Substitutions in a nanobody against a helix-hairpin-helix protein

A site made largely of glutamate, glutamine, arginine and threonine side chains poses an awkward chemical problem. Water already solvates such groups well, so a binder has to compensate for the hydrogen bonds it displaces, with little hydrophobic surface to bury in return. The site here was of that kind, formed by one helix and neighbouring loops of a helix-hairpin-helix DNA-binding motif class 1 domain-containing protein from unclassified Candidatus Rokubacteria. The binder was a 125-residue nanobody.

Target sequence: MIAVLLTPFPALGAQHSGSHEASASVPAVNINTADVKELMTLSGVGRKVAEKIVEYRQTHGPFKKPEELRKIDGIGAALWERNRDRIVIK

Starting nanobody: QVQLVESGGGSVQAGGSLRLSCVASGDISSIISVGWFRQAPGKEREGVAALFLSTGNAYYADSVKGRFTVSLDNAKNTVYLQMNSLKPEDTALYYCAAISSTNGYIWNEGDYDYWGQGTQVTVSA

Here is the predicted structure of the unmutated complex.
Amino acid sequence: MIAVLLTPFPALGAQHSGSHEASASVPAVNINTADVKELMTLSGVGRKVAEKIVEYRQTHGPFKKPEELRKIDGIGAALWERNRDRIVIK
Amino acid sequence: QVQLVESGGGSVQAGGSLRLSCVASGDISSIISVGWFRQAPGKEREGVAALFLSTGNAYYADSVKGRFTVSLDNAKNTVYLQMNSLKPEDTALYYCAAISSTNGYIWNEGDYDYWGQGTQVTVSA
Repeated sequence: MIAVLLTPFPALGAQHSGSHEASASVPAVNINTADVKELMTLSGVGRKVAEKIVEYRQTHGPFKKPEELRKIDGIGAALWERNRDRIVIK
Repeated sequence: QVQLVESGGGSVQAGGSLRLSCVASGDISSIISVGWFRQAPGKEREGVAALFLSTGNAYYADSVKGRFTVSLDNAKNTVYLQMNSLKPEDTALYYCAAISSTNGYIWNEGDYDYWGQGTQVTVSA
């Protein structure tokens, strides 16, 4: 009498990654709390754009979604796409 | 570290004008925005106007839009509140205040780090 349960491990190769993990080598920027200096670490974000980010959140309240950055004058689709993986709101 | 001093208050008849001044001294390079608040007797203090120093953009409460204007004189470290077409309901103690944090909301008085002593504005019918 041999009850050998074969666990089907052949599907262990490819896991579909349905969630994003931020790389430890690329620091996240919280756009609701970051100061101008920290905001300027985003690719393509100079002082003028960083100041507009601060102005937007101080006049409209905190960002509710990272994509709202696109509402800011000077932040287009290309700049957003370059930085999206670094941008957090929490 | 920052001191704010208001002046220019007084009594005027309805329809008149006043200009308030807010002179800043101390570590003024840390200031991000300047706001004007007012408190009428028996009422909560409310935001009236604000100026974002880096962009020069001004923001106004609906009750004062078109009548009040905020401006800056950098040479004198002074923010002005020009008040035109004054009404009796504008009677209040007016304060200037400043945010030095990047995290403040201009309409939340609790986010303002520095406050002046206030200047009285009285508008008679």

Numbering runs sequentially along each chain and follows no antibody scheme. In the starting model, the nanobody's CDR2 loop gathered around target Glu55, while CDR3 covered the end of the same helix, around target Arg57, Gln58 and Thr59. Nothing was measured: the structures were predicted, and each outcome came from comparing the computed interfaces. Every step made one substitution in the running best and was judged against it.

1. Binding was evaluated for I99L, which was predicted to help. Binder residue 99, in CDR3, only grazed target Gln58, whether as isoleucine or leucine. The visible changes lay in CDR2, where Phe52 exchanged its packing on target Val54 for Thr59, and binder Ser54 eased away from target Glu51. Moving the side-chain branch outward may have let the loops settle differently on the helix. Leu99 was carried forward.

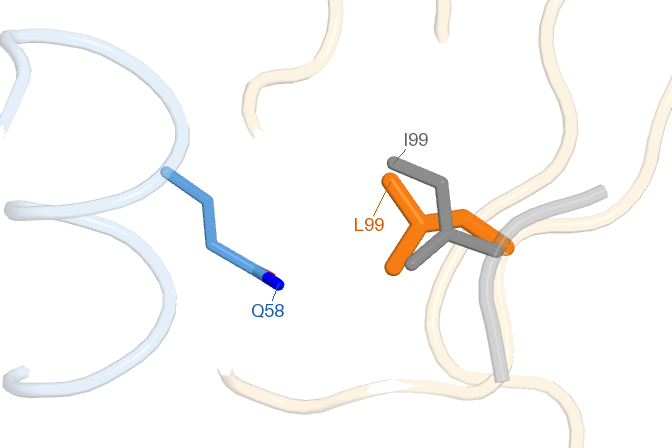
Close-up of I99L beside target Gln58, with the old side chain in gray, the new one in orange and the target in blue. Only one of the repeated predictions is pictured each time, with dashes for its possible hydrogen bonds; the text goes by what most predictions agree on, which may be fewer bonds.

2. The bottom line on T102H was poorer predicted binding. In CDR3, Thr102 had rested against target Val54 and made backbone hydrogen bonds with Arg57 and Gln58. Histidine preserved those bonds but lay against target Asp35 instead. A small side chain with a methyl group probably suited the valine, a rare hydrophobic spot here, better than a polar ring did. Thr102 stayed.

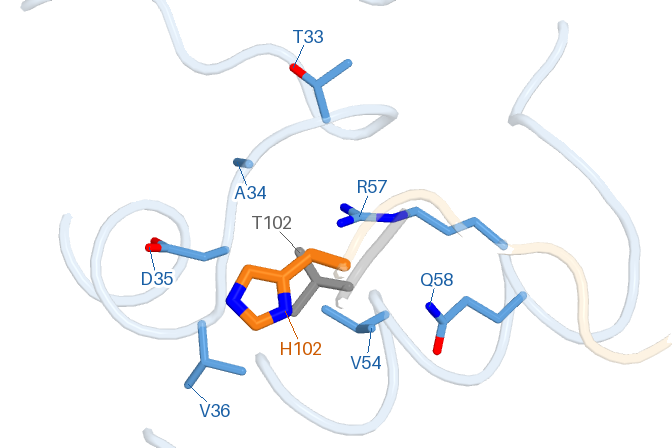
T102H among target residues including Asp35, Val54, Arg57 and Gln58.

3. For the F52I variant, binding was expected to be weaker than the running best's. The binder's Phe52 ring had spanned target Glu55, Gln58 and Thr59, whereas isoleucine reached only Glu55. Binder Thr102 also lost its backbone hydrogen bond with target Gln58, although Ser54 regained its packing on target Glu51. Isoleucine seemed too short to bridge successive turns of the helix, and it was not kept.

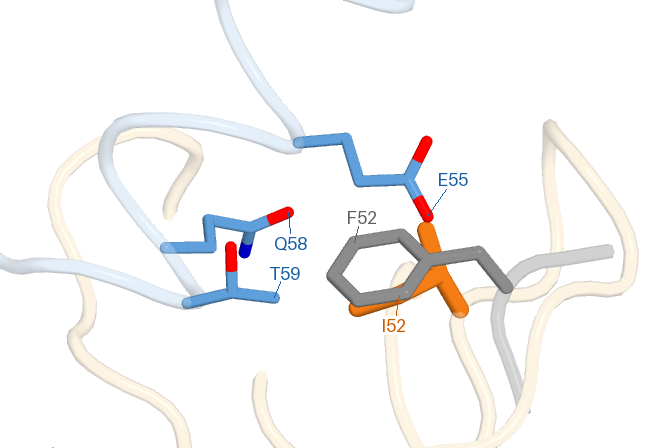
F52I with target Glu55, Gln58 and Thr59.

4. With Y59V, the modelled interaction was undermined. Tyr59, in CDR2, had hydrogen-bonded to target Glu55 while lying against both that residue and target Thr59. Valine retained only a glancing contact with the threonine, and binder Phe52 lost its own contact there. Ring and hydroxyl went together, so this step could not separate their contributions. The tyrosine was retained.

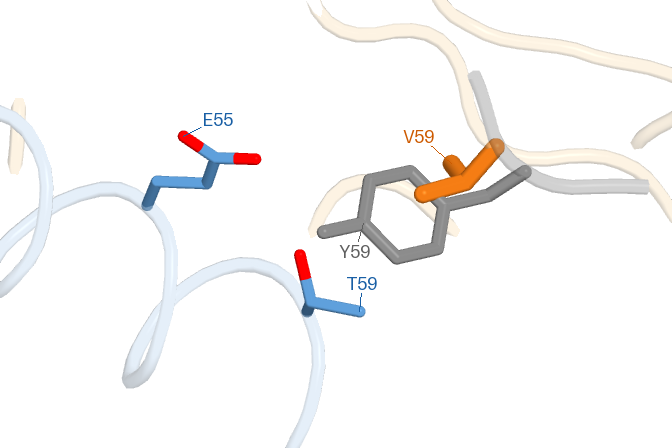
Y59V with target Glu55 and Thr59.

5. The predicted effect of N103L on binding was positive. Asn103, in CDR3, had made a hydrogen bond to target Arg57. Leucine gave that up and settled against Thr33, in a target loop beside the helix. An exposed hydrogen bond often earns little because water competes for both partners, so covering the nonpolar part of a threonine was plausibly the better bargain. Leu103 joined Leu99 in the running best.

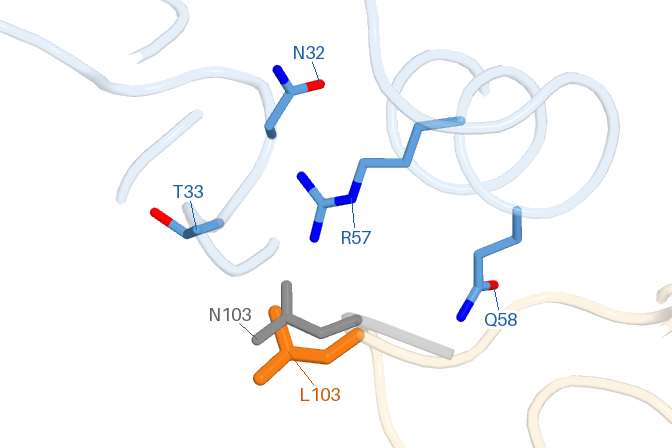
N103L with target Asn32, Thr33, Arg57 and Gln58.

6. When F52W was evaluated, it neither helped nor hurt predicted binding. Tryptophan covered target Glu55, Gln58 and Thr59, just as phenylalanine had. Around it, binder Asn57 and Tyr59 stopped packing against target Glu55, and binder Thr102 lost its backbone hydrogen bond with target Gln58. The larger ring apparently did the same job while displacing its neighbours a little. Phe52 remained.

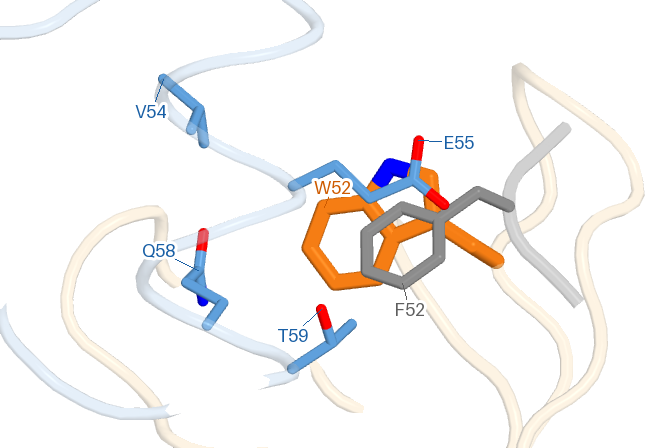
F52W with target Val54, Glu55, Gln58 and Thr59.

7. The verdict on Y105F was that computed binding was essentially unaffected. Either ring at this CDR3 position lay across target Gln58, Thr59 and Gly61, where the helix gave way to a loop. That suggested the flat aromatic surface did the work and the hydroxyl added little. With no gain, the running best kept Tyr105.

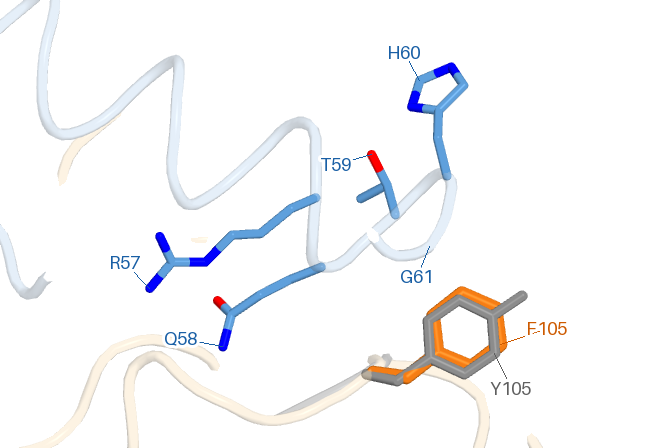
Y105F with the target stretch from Arg57 to Gly61.

8. The L99I variant was expected to bind more weakly than the running best. Restoring the original isoleucine left the marginal contact with target Gln58 as it was, but binder Phe52 moved back from target Thr59 to Val54, and binder Ser54 again leaned on target Glu51. This mirrored step 1, so the apparently indirect advantage of leucine persisted with Leu103 present. Leu99 stayed.

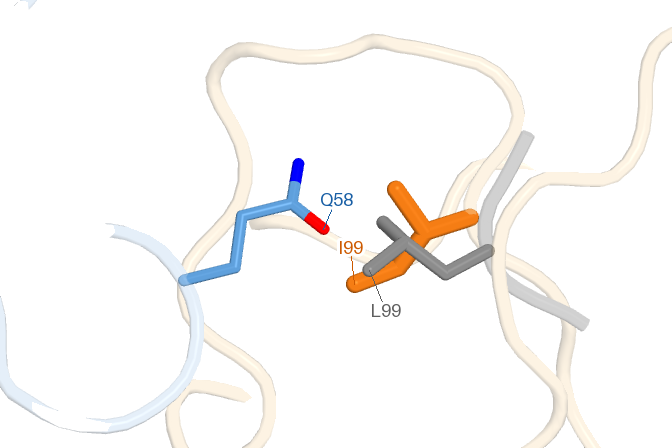
L99I beside target Gln58.

9. Due to F52V, the predicted interaction was severely undermined. Valine held on to target Glu55 but could not reach Gln58 or Thr59, and binder Thr102 and Gly104 lost their backbone hydrogen bonds with Gln58. New contacts from binder Ser54, Thr102 and Tyr105 to target Glu51, Arg57 and His60, respectively, did not compensate. Taken with isoleucine, this suggested that short, beta-branched side chains left the helix poorly covered. Valine was discarded.

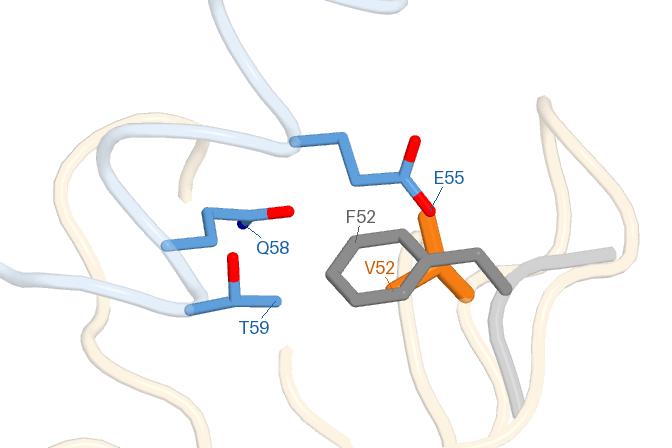
F52V with target Glu55, Gln58 and Thr59.

10. The effect of S54P on modelled binding was neutral. Ser54, in CDR2, had only brushed target Glu51, and proline made fuller contact with it. Binder Ser33 and Thr102 gained hydrogen bonds to target Gln58 and Arg57, respectively, while binder Thr102 and Gly104 lost their backbone bonds with Gln58. Binder Phe52 also slid from target Thr59 to Val54. Gains and losses seemed to cancel, and Ser54 was kept.

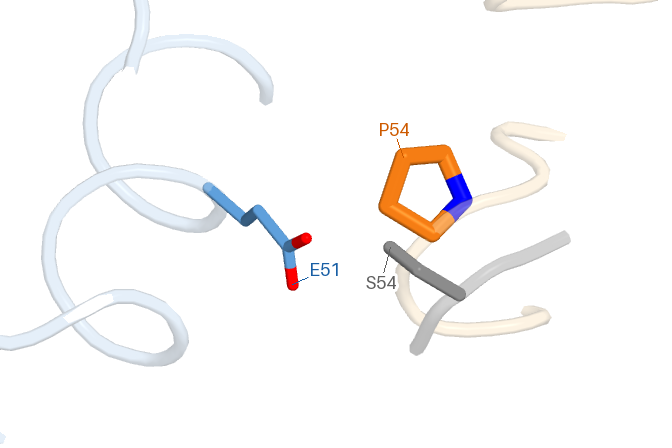
S54P beside target Glu51.

11. Binding was computed for S101T, which made no real difference. Serine and threonine at this CDR3 position made the same backbone hydrogen bond with target Gln58. Neither side chain packed against the target, so the added methyl group presumably had nothing there to cover or collide with. Ser101 remained.

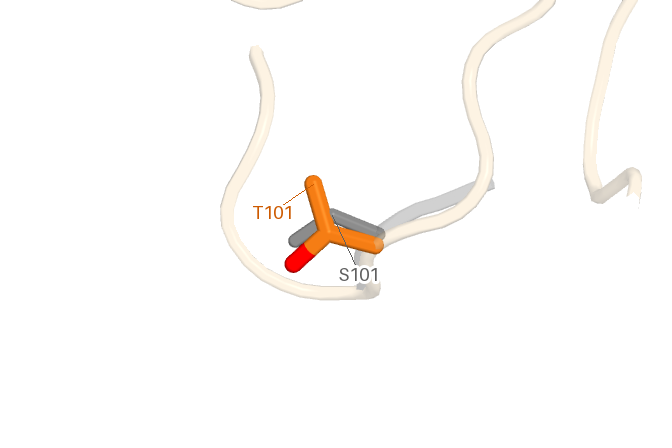
Close-up of S101T, with no target residue near enough to be drawn.

12. The bottom line on G104I was much poorer predicted binding. Gly104, in CDR3, had made a backbone hydrogen bond with target Gln58. The isoleucine variant could not be placed reliably on the target, so there were no new contacts to interpret. Glycine can adopt backbone angles and fit spaces that isoleucine cannot, and either property might have mattered in this loop. Gly104 stayed.

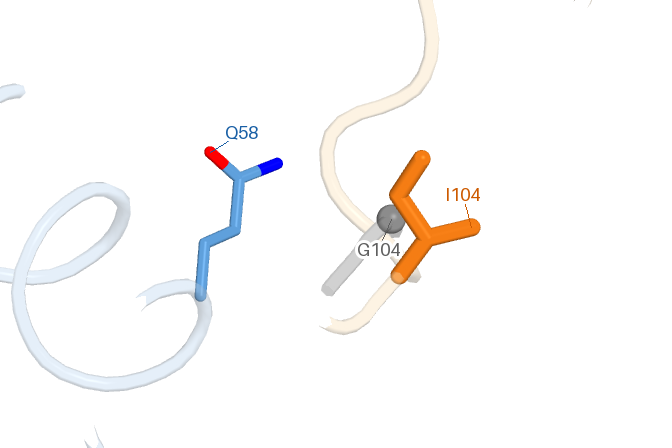
G104I with target Gln58.

13. For Y59F, the expectation was weaker binding than the running best's. Phenylalanine preserved the binder's packing against target Glu55 and Thr59 but lost the hydrogen bond to Glu55. This isolated the hydroxyl as step 4 could not, and implied that donating to the carboxylate mattered. The same substitution had been harmless at binder position 105, where the hydroxyl had no target partner. Tyr59 was retained.

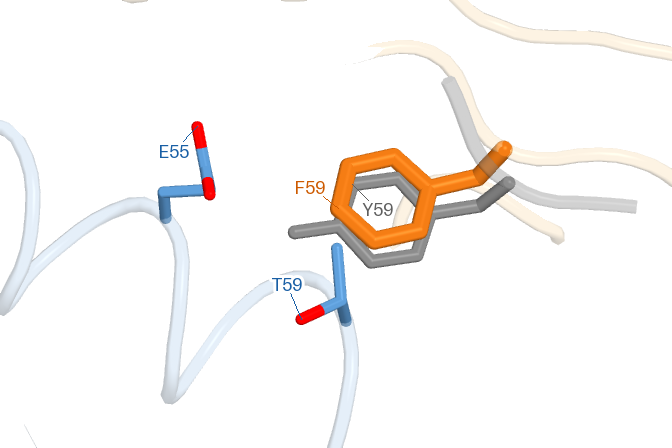
Y59F with target Glu55 and Thr59.

14. With S101D, the computed interaction was badly weakened. Binder residue 101 kept its backbone hydrogen bond with target Gln58, so the contacts did not explain the result. Since threonine had been tolerated, charge was a reasonable suspect: a carboxylate might have disturbed CDR3 or been repelled by the site's acidic residues. Aspartate was not carried forward.

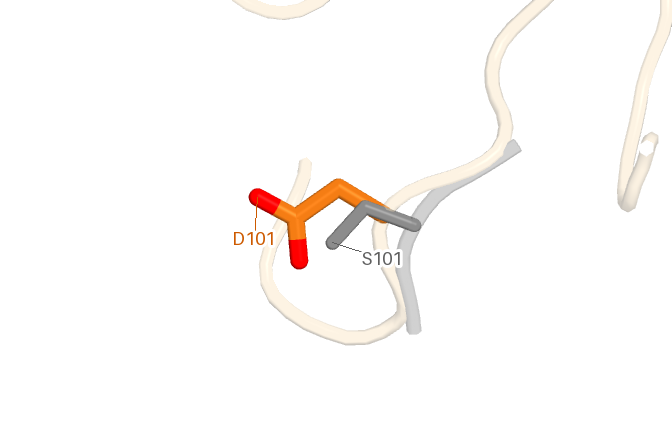
Close-up of S101D, with no target residue within drawing distance.

15. The predicted effect of F52R on binding was neutral. In place of the binder's ring across target Glu55, Gln58 and Thr59, arginine lay along Glu55, formed a salt bridge with it and hydrogen-bonded to Gln58. Binder Thr55 and Tyr59 lost their packing on that glutamate, while Tyr105 picked up target His60. A long polar side chain could apparently stand in for the ring, which pointed to reach as the shared requirement. Phe52 stayed.

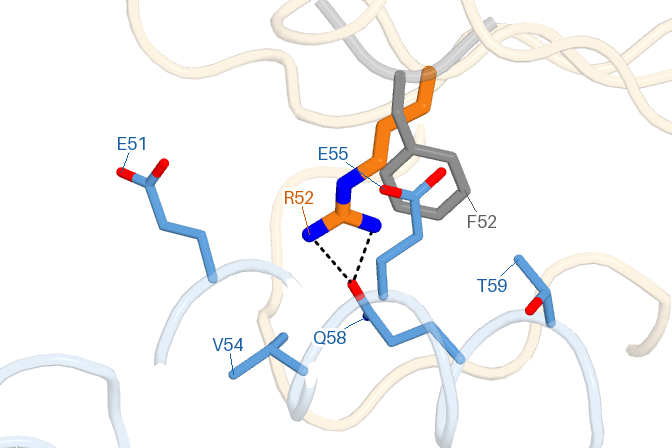
F52R with target Glu51, Val54, Glu55, Gln58 and Thr59.

16. Binding was evaluated for I106P, which was predicted to hurt it greatly. Ile106, in CDR3, had been hydrogen-bonded to target Gln58 main chain to main chain, and had packed against Gln58 and Thr59. Proline kept only the packing on Gln58, and binder Tyr105 also came away from target Thr59. Proline lacks an amide hydrogen and constrains the backbone, which could account for both the missing bond and the disturbed neighbour. Ile106 was kept.

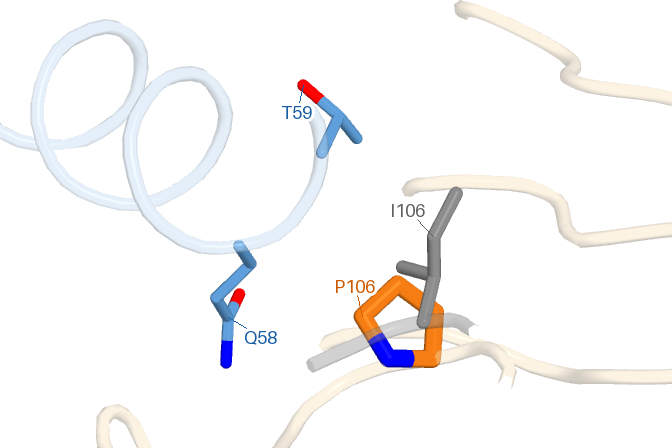
I106P with target Gln58 and Thr59.

17. The upshot of L103S was far poorer modelled binding. The contact between binder Leu103 and target Thr33 disappeared, and serine merely skimmed target Arg57 and Gln58. It offered neither leucine's nonpolar surface nor the hydrogen bond of the original asparagine, probably because it was too short for either role. Leu103 remained.

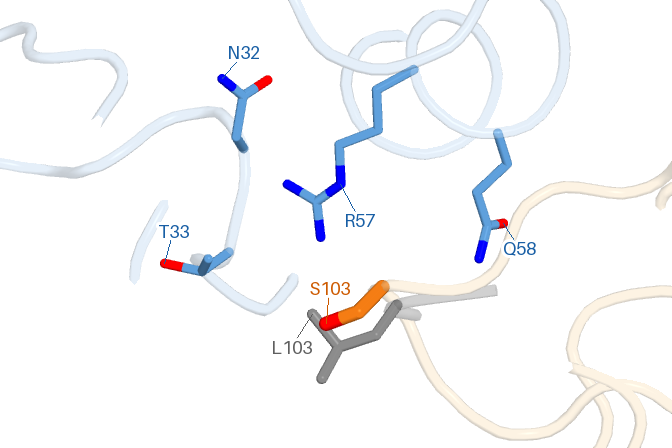
L103S with target Asn32, Thr33, Arg57 and Gln58.

18. For the T55S variant, binding was expected to be stronger than the running best's. Thr55, in CDR2, had both hydrogen-bonded to target Glu55 and pressed against it, whereas serine made the hydrogen bond alone. Removing the methyl group may have eased crowding at the carboxylate or freed the hydroxyl to align better, though the contacts did not settle this. Ser55 was carried forward.

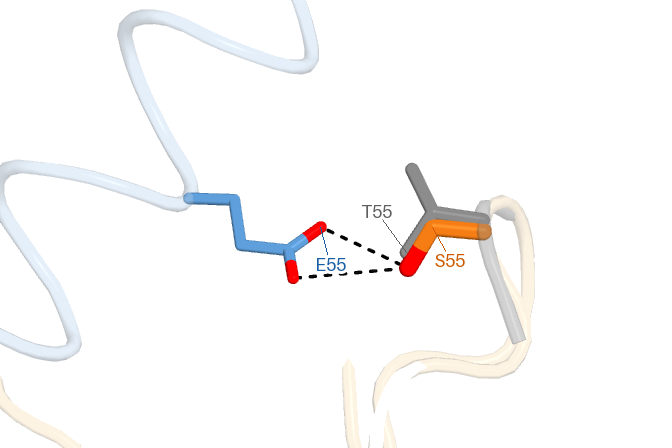
T55S beside target Glu55.

The best design overall was I99L+N103L+T55S. It was predicted to bind far better than the starting nanobody, and its interface was modelled with confidence. In that model, binder Ser54 also made a hydrogen bond to target Glu51.

Final nanobody: QVQLVESGGGSVQAGGSLRLSCVASGDISSIISVGWFRQAPGKEREGVAALFLSSGNAYYADSVKGRFTVSLDNAKNTVYLQMNSLKPEDTALYYCAALSSTLGYIWNEGDYDYWGQGTQVTVSA

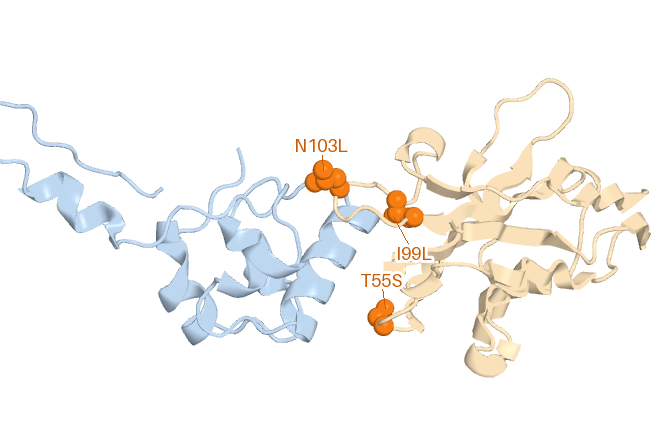
The whole final complex, with the target in pale blue, the binder in pale orange and the side chains changed by I99L+N103L+T55S as orange spheres.

The predictions favored a binder that met target Glu55 with side-chain hydrogen bonds and target Gln58 with backbone ones. Around the glutamate, that meant a small hydroxyl side chain at binder position 55 and tyrosine at 59, alongside Asn57, which was never varied. Binder position 52 called for enough reach to span Glu55 and Gln58: phenylalanine, tryptophan and arginine served about equally, while isoleucine and especially valine fell short.

In CDR3, the models preferred leucine at 99, threonine over histidine at 102 beside target Val54, and a nonpolar leucine at 103 against target Thr33. Either tyrosine or phenylalanine at 105 could cover the end of the helix. The changes they most disfavored in this loop were aspartate in place of a small neutral residue at 101, serine at 103, bulky isoleucine in place of Gly104, and proline at 106, where the binder's main chain paired with the target's.